# Substitutions in a minibinder against a human plasminogen kringle domain

The binder covers a surface of the human plasminogen kringle domain built mostly from loops. It includes a pocket of aromatic and acidic side chains, a neighboring basic patch, and a loop that offers small residues and exposed backbone.

Target sequence: ECMHCSGENYDGKISKTMSGLECQAWDSQSPHAHGYIPSKFPNKNLKKNYCRNPDRELRPWCFTTDPNKRWELCDIPRC

Starting binder, 86 residues: SARRFRRKAASIRRRMEAFVPKLYGEGEEISDEEVARFIERVRRELARLVREAGGSFPEELRYLIREVRRGFVIFSEEWVELDRRV

Backbone model:
Amino acid sequence: ECMHCSGENYDGKISKTMSGLECQAWDSQSPHAHGYIPSKFPNKNLKKNYCRNPDRELRPWCFTTDPNKRWELCDIPRC
Amino acid sequence: SARRFRRKAASIRRRMEAFVPKLYGEGEEISDEEVARFIERVRRELARLVREAGGSFPEELRYLIREVRRGFVIFSEEWVELDRRV
Repeated sequence: ECMHCSGENYDGKISKTMSGLECQAWDSQSPHAHGYIPSKFPNKNLKKNYCRNPDRELRPWCFTTDPNKRWELCDIPRC
Repeated sequence: SARRFRRKAASIRRRMEAFVPKLYGEGEEISDEEVARFIERVRRELARLVREAGGSFPEELRYLIREVRRGFVIFSEEWVELDRRV
């Protein structure tokens, strides 16, 4: 459950953001509509609502279940 | 001003929220060319905000740029550069 570098290959199951918000599932468009459709990006491992880094962000992130916070970084421990 | 920035940011968010579902909808309502024009228009609006408000609202603007990049899954260098200029 730890990450190397910026977590580009992170494949863990952390599903909460750094502020404690639960992540929106990648295959859901509610509350936030978005283009990261898991079937369109199989190599990005956009599984369930787990934090991921599909776009070379500094840390893994997710869309959040808070309608007022579209995305947020996740606090993934480094190895 | 803060109100002007928030108003422009809200406008961009509303238009993105209305547009993104069209990208993965069942019908062929929108062409690749329409998508590209919409994304480029938003990029130009964001570039203007960076010039006008980047010194005043840098974190809010960086967040907004990423909201758009993530909503449309944008990887292009010109959008990466926009992010860096804030």

The binder's third helix lies across the pocket and the basic patch, while its first helix and the loop after helix 3 cover adjoining surface. Both chains have an Arg70, so watch which is meant.

All structures and effects on binding here come from computational prediction, not from measurement. Each mutant is compared with the running best, initially the starting binder.

## Mutant 1: R70K

Can you tell whether R70K improves or worsens binding to the target?

Result: Neither; it looks neutral in the prediction. Binder Arg70, on helix 3, forms salt bridges with target Asp55 and Glu57 and rests against Trp61, Phe63 and Trp71. Lysine does the same, suggesting that either long, positive side chain suits this pocket. The running best keeps arginine.

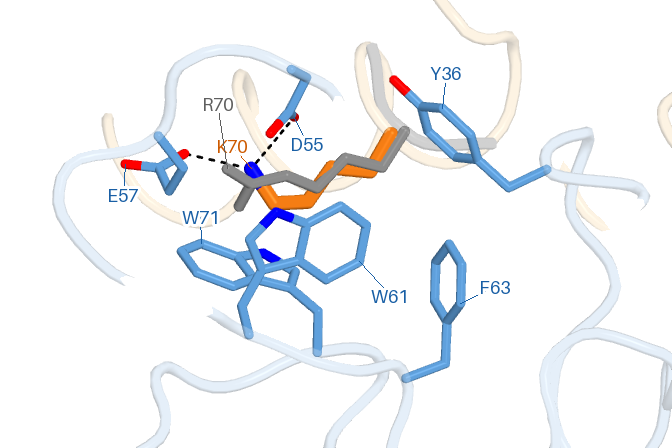
R70K, with the old side chain in gray, the new one in orange, and target Tyr36, Asp55, Glu57, Trp61, Phe63 and Trp71 in blue. The close-ups each come from a single predicted structure, whose polar contacts are dashed; a bond that most other predictions lack is treated as absent in the text.

## Mutant 2: Y63I

How would Y63I change the interaction with the target?

Result: It is predicted to weaken it. Binder Tyr63, on helix 3, lies against target Lys69 and Trp71 and hydrogen-bonds to the backbone of target Arg70 and Trp71. Isoleucine, with neither ring nor hydroxyl, makes no lasting contact. The binder shifts, and helix 1 loses contacts with target Arg70 and Ala33. Tyrosine stays.

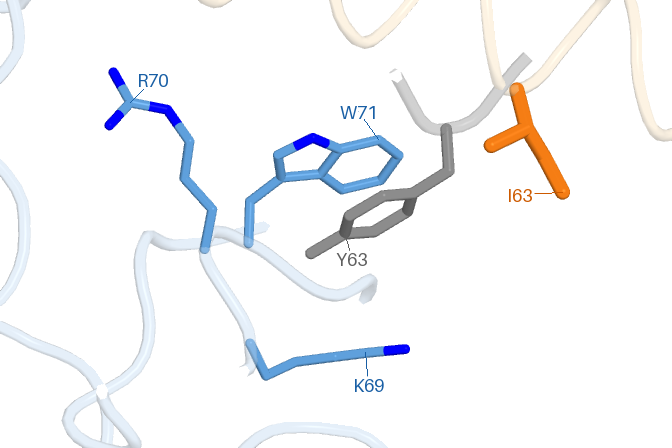
Y63I beside target Lys69, Arg70 and Trp71.

## Mutant 3: G25V

Suppose someone swaps in G25V. Would that be an upgrade for binding?

Result: Yes, a predicted upgrade. Binder Gly25, on helix 1, has no consistent contact, whereas valine reaches target Gln29. That added packing may explain the gain, even though binder Val20 and Tyr24 lose touch with target His34 and Ile37, respectively. G25V joins the running best.

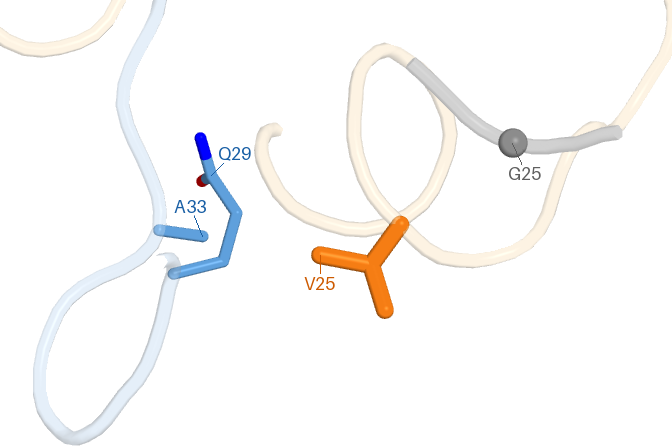
G25V near target Gln29 and Ala33, with the old binder overlaid on the new pose.

## Mutant 4: R70K

With Val25 in place, would the R70K variant bind the target less well than the running best?

Result: No, it is expected to bind about as well. Lysine again reproduces the salt bridges and aromatic contacts in the pocket, so arginine's branched tip appears dispensable. The substitution is not carried forward.

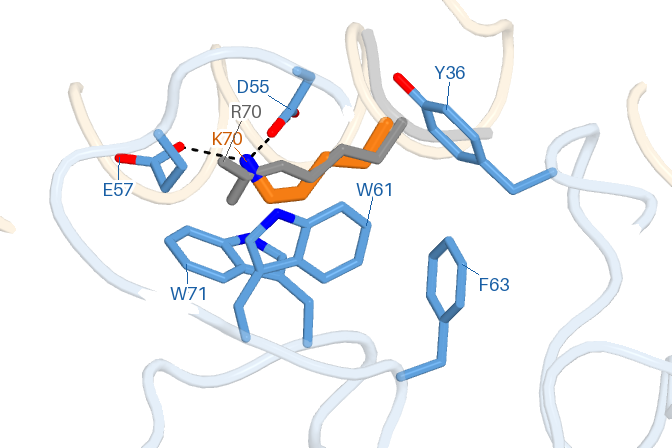
R70K among target Tyr36, Asp55, Glu57, Trp61, Phe63 and Trp71.

## Mutant 5: E67M

Does E67M improve or worsen binding to the target?

Result: It slightly worsens predicted binding. Binder Glu67, on helix 3, both touches target Arg70 and forms a salt bridge with it. Methionine preserves the contact but has no charge to pair, which plausibly accounts for the small cost. Glutamate stays.

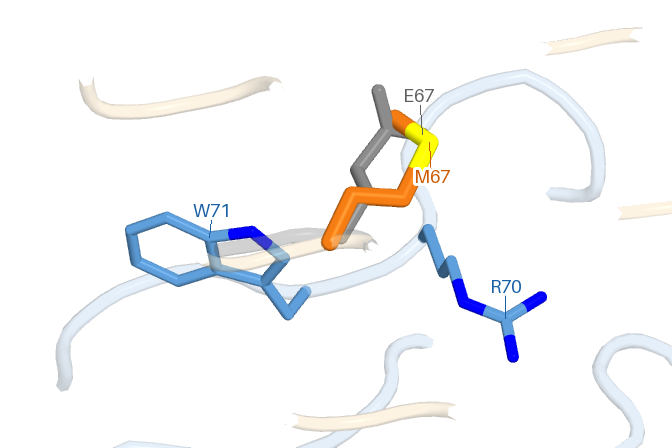
E67M beside target Arg70 and Trp71.

## Mutant 6: Y63I

How would Y63I change the interaction now that the binder carries Val25?

Result: It would weaken it greatly, according to the prediction. Isoleucine only grazes target Trp71, and the tyrosine's hydrogen bonds are gone. Binder Met16 also lets go of target Arg70, as binder Val20 and Pro21 do of target Ala33. Tyr63 seems to help seat helix 1 as well as its own helix, and it is retained.

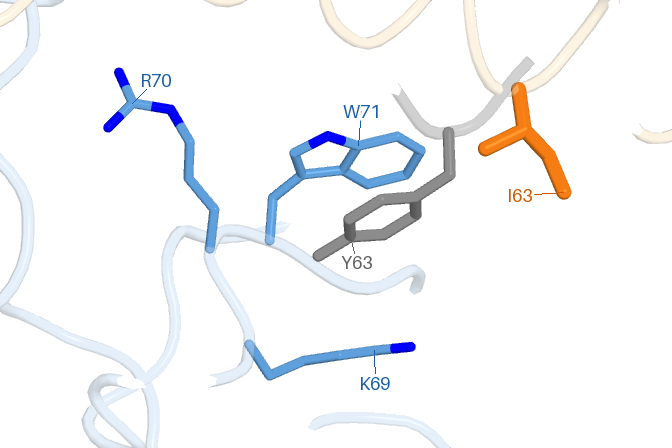
Y63I with target Lys69, Arg70 and Trp71.

## Mutant 7: V80D

Suppose V80D is swapped in. Is that an upgrade for binding?

Result: Yes, a computed upgrade. Binder position 80, on helix 4, has no persistent contact with the target as either valine or aspartate, so the contacts do not explain the gain. V80D is carried forward alongside G25V.

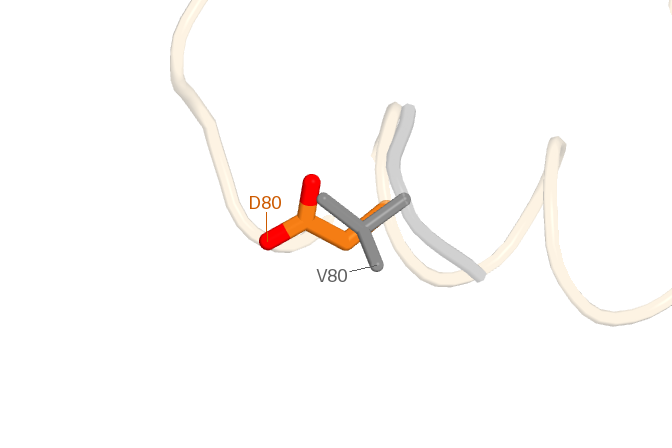
V80D, with no target residue close enough to be drawn.

## Mutant 8: V25Y

Would the V25Y variant bind the target less well than the running best?

Result: Yes, less well, as modelled. Tyrosine touches target Gln29 just as valine does. Helix 1 gains contacts with target Ala33 and His34, while binder Phe75 parts from target Tyr36. The bulky ring may alter how the binder sits, but these mixed changes give no clear cause. Valine stays.

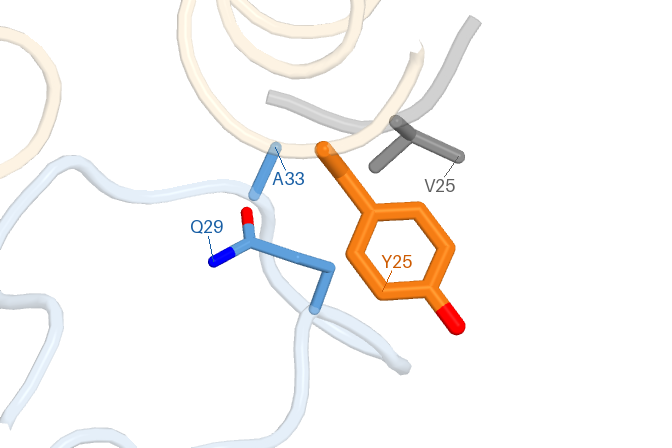
V25Y near target Gln29 and Ala33.

## Mutant 9: P21R

Can you tell whether P21R improves or worsens binding?

Result: It improves predicted binding slightly. Binder Pro21, on helix 1, rests on target Ala33. Arginine keeps that contact and adds a hydrogen bond to the backbone of target Pro31, while binder Val20 regains target His34. These gains may be partly offset, since binder Glu67 loses its salt bridge with target Arg70 and binder Phe75 leaves target Tyr36. P21R enters the running best.

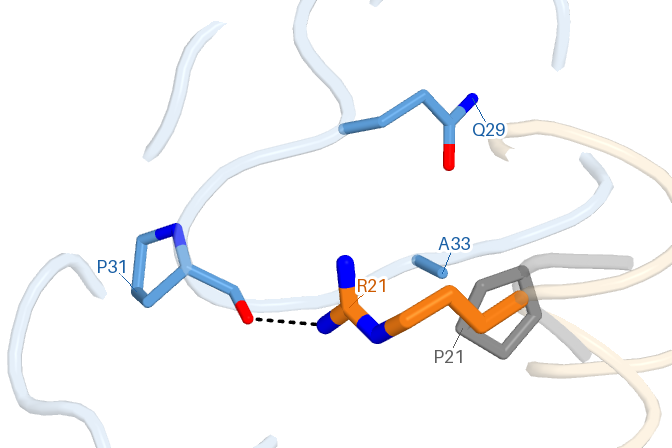
P21R beside target Gln29, Pro31 and Ala33.

## Mutant 10: V73P

How would V73P change the interaction with the target?

Result: It likely wouldn't change it, by the prediction. Binder Val73, in the loop after helix 3, nestles against target Gly35, Tyr36 and Phe41. Proline covers the same residues, so either compact nonpolar side chain appears to fit. The running best keeps valine.

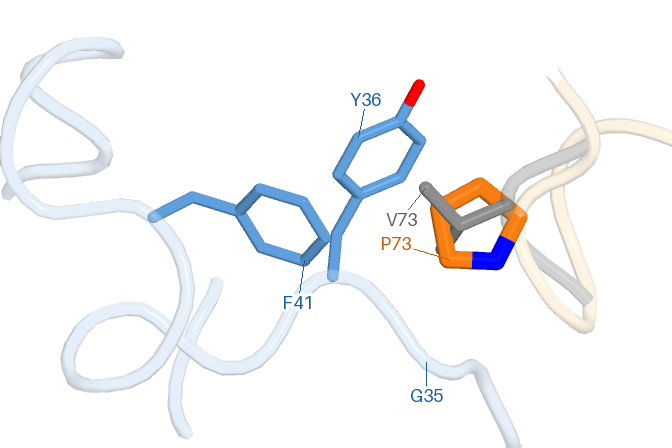
V73P with target Gly35, Tyr36 and Phe41.

## Mutant 11: F75V

Suppose someone swaps in F75V. Would that be an upgrade?

Result: No, predicted binding is more of a wash. Binder Phe75, a loop residue, touches target Asp55, while the shorter valine holds no contact. A ring beside an acidic side chain probably contributes little to begin with. The running best is unchanged.

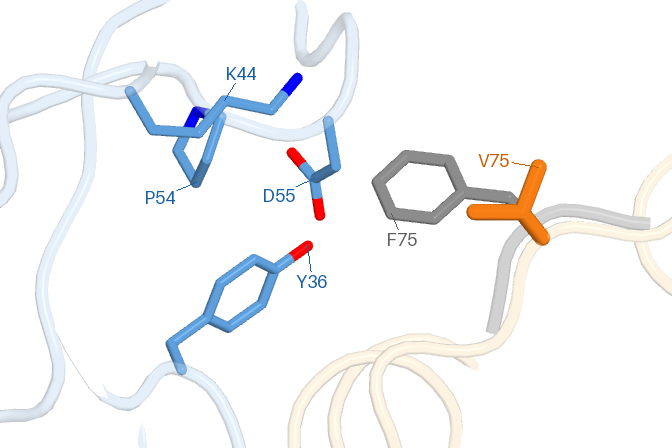
F75V near target Tyr36, Lys44, Pro54 and Asp55.

## Mutant 12: R70H

Would the R70H variant bind the target less well than the running best?

Result: Yes, it is predicted to bind less well. Histidine still meets target Trp61, Phe63 and Trp71, but loses Tyr36 and makes hydrogen bonds to Asp55 and Glu57 in place of salt bridges. Since lysine is tolerated and histidine is shorter and mostly uncharged, the pocket seems to favor a positive charge with some reach. Arginine stays.

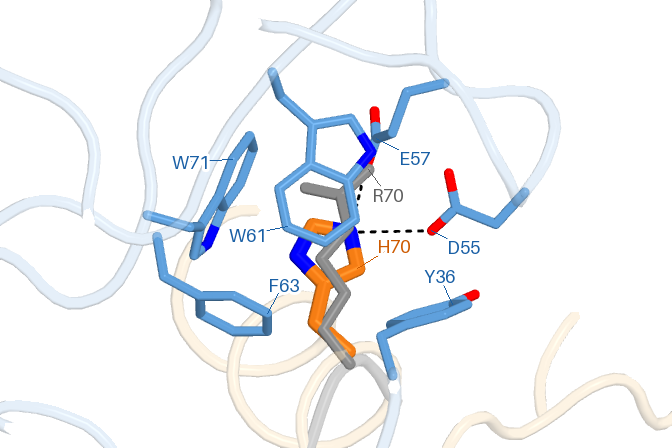
R70H among target Tyr36, Asp55, Glu57, Trp61, Phe63 and Trp71.

## Mutant 13: R21M

Does R21M improve or worsen binding to the target?

Result: Neither; the computed effect looks neutral. Methionine gives up the hydrogen bond to target Pro31 and only brushes Ala33. That bond is therefore unlikely to be the whole reason for the P21R gain, which may owe something to removing proline from a helix. Arg21 remains in the binder.

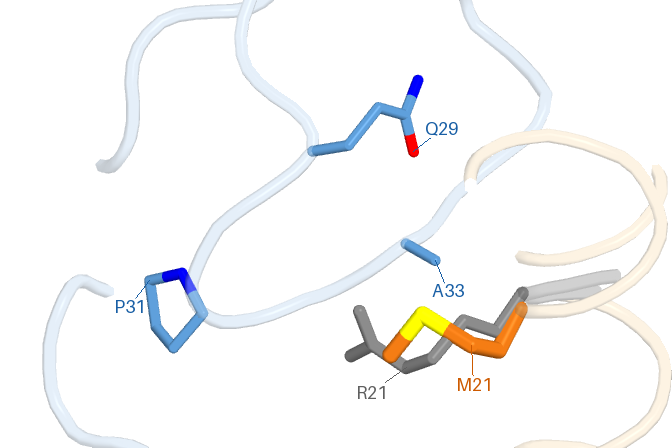
R21M beside target Gln29, Pro31 and Ala33.

## Mutant 14: F75E

How would F75E change the interaction with the target?

Result: It is expected to leave it much the same. Glutamate trades the contact with target Asp55 for a salt bridge with target Lys44, and binder Asp80 pairs with target Arg56. Such pairs may earn little where water competes for the charges. The substitution is not kept.

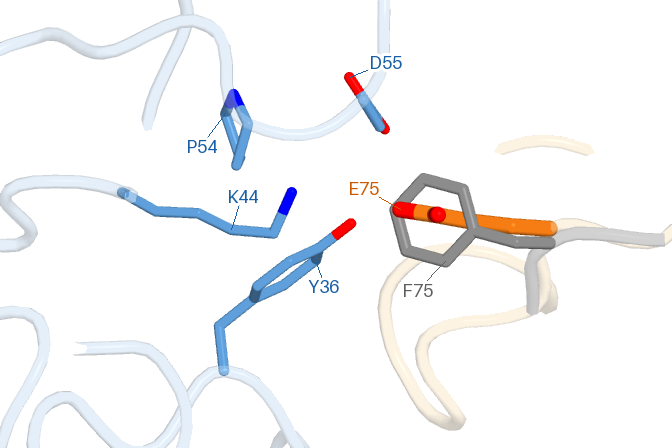
F75E near target Tyr36, Lys44, Pro54 and Asp55.

## Mutant 15: F75Q

Suppose F75Q goes in. Would that be an upgrade for binding?

Result: No, the prediction makes it a wash. Glutamine loses the contact with target Asp55 and only skims Tyr36 and Pro54. Aromatic, aliphatic, acidic and polar side chains all fare alike here, suggesting that the interface depends little on this position. Phenylalanine stays.

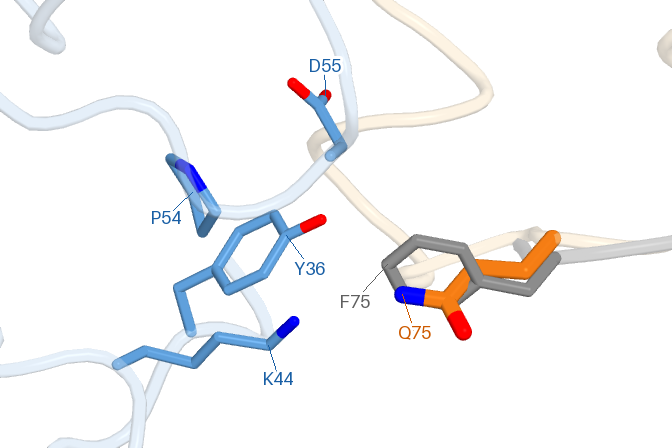
F75Q with target Tyr36, Lys44, Pro54 and Asp55.

## Mutant 16: E67Q

Would the E67Q variant bind the target less well than the running best?

Result: Yes, its modelled binding is weaker. Glutamine still lies against target Arg70 and adds a hydrogen bond to it through its own backbone, but the backbone of binder Tyr63 loses its hydrogen bond to target Trp71. Binder Glu67 has no salt bridge in the running best, so a broken bridge cannot be the cause. With methionine also falling short, a broader attraction between glutamate and the basic patch is a reasonable inference. Glutamate is retained.

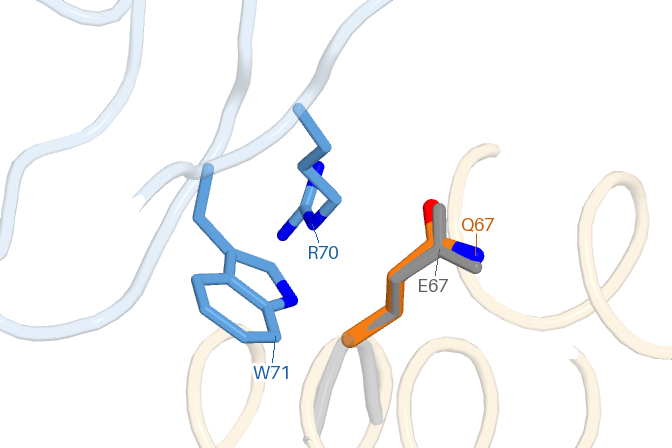
E67Q beside target Arg70 and Trp71.

## Mutant 17: Y63R

Can you tell whether Y63R improves or worsens binding to the target?

Result: It worsens predicted binding. Arginine still leans on target Trp71 and hydrogen-bonds to its backbone, but loses the tyrosine's other hydrogen bonds and puts a positive charge near target Lys69, where repulsion is likely. Binder Arg70 also loses contact with target Tyr36. Tyrosine stays.

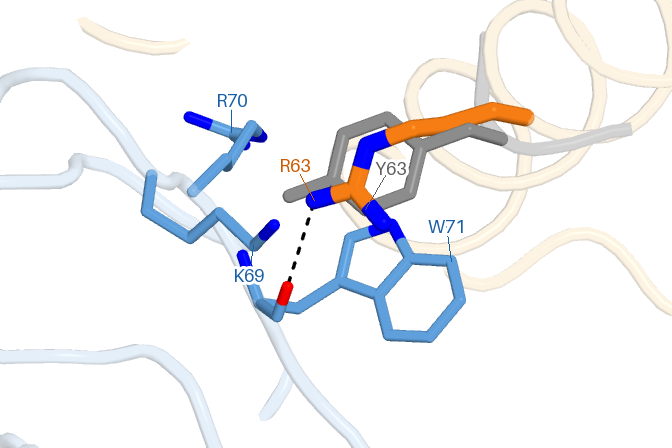
Y63R beside target Lys69, Arg70 and Trp71.

## The overall best design

The best design carries G25V, V80D and P21R. Its predicted binding is far better than that of the starting binder, and its interface is modelled with confidence.

Final sequence: SARRFRRKAASIRRRMEAFVRKLYVEGEEISDEEVARFIERVRRELARLVREAGGSFPEELRYLIREVRRGFVIFSEEWDELDRRV

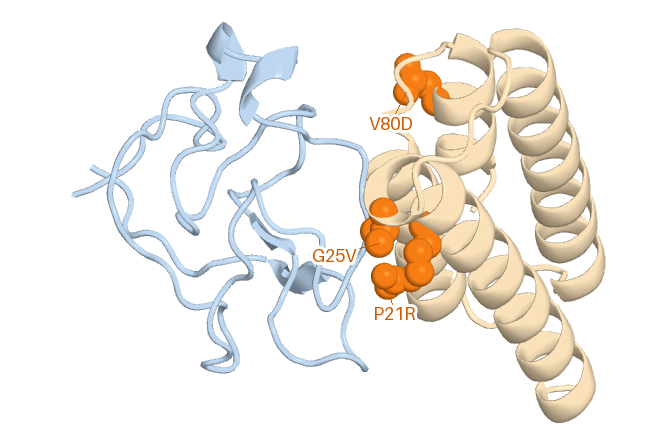
The whole final complex, with the target in pale blue, the binder in pale orange, and binder Arg21, Val25 and Asp80 as orange spheres.

## What this target wants from a binder

The predictions favor an interface anchored by helix 3. Binder position 70 suits arginine or lysine, whose charge meets target Asp55 and Glu57 while the chain lies among Trp61, Phe63 and Trp71. At the basic patch, they favor tyrosine at binder position 63, for its packing and hydrogen bonds, and glutamate at 67, beside target Arg70.

Around this core, they favor valine at binder position 25, against target Gln29, and slightly prefer arginine to proline at 21, with methionine about equal to arginine. Aspartate is preferred to valine at 80, for reasons the contacts leave open. Position 73 accepts valine or proline, and 75 tolerates every side chain tried.

The choices to avoid in the binder, by these predictions, are isoleucine or arginine at 63, histidine at 70, uncharged replacements at 67, and either glycine or bulky tyrosine at 25.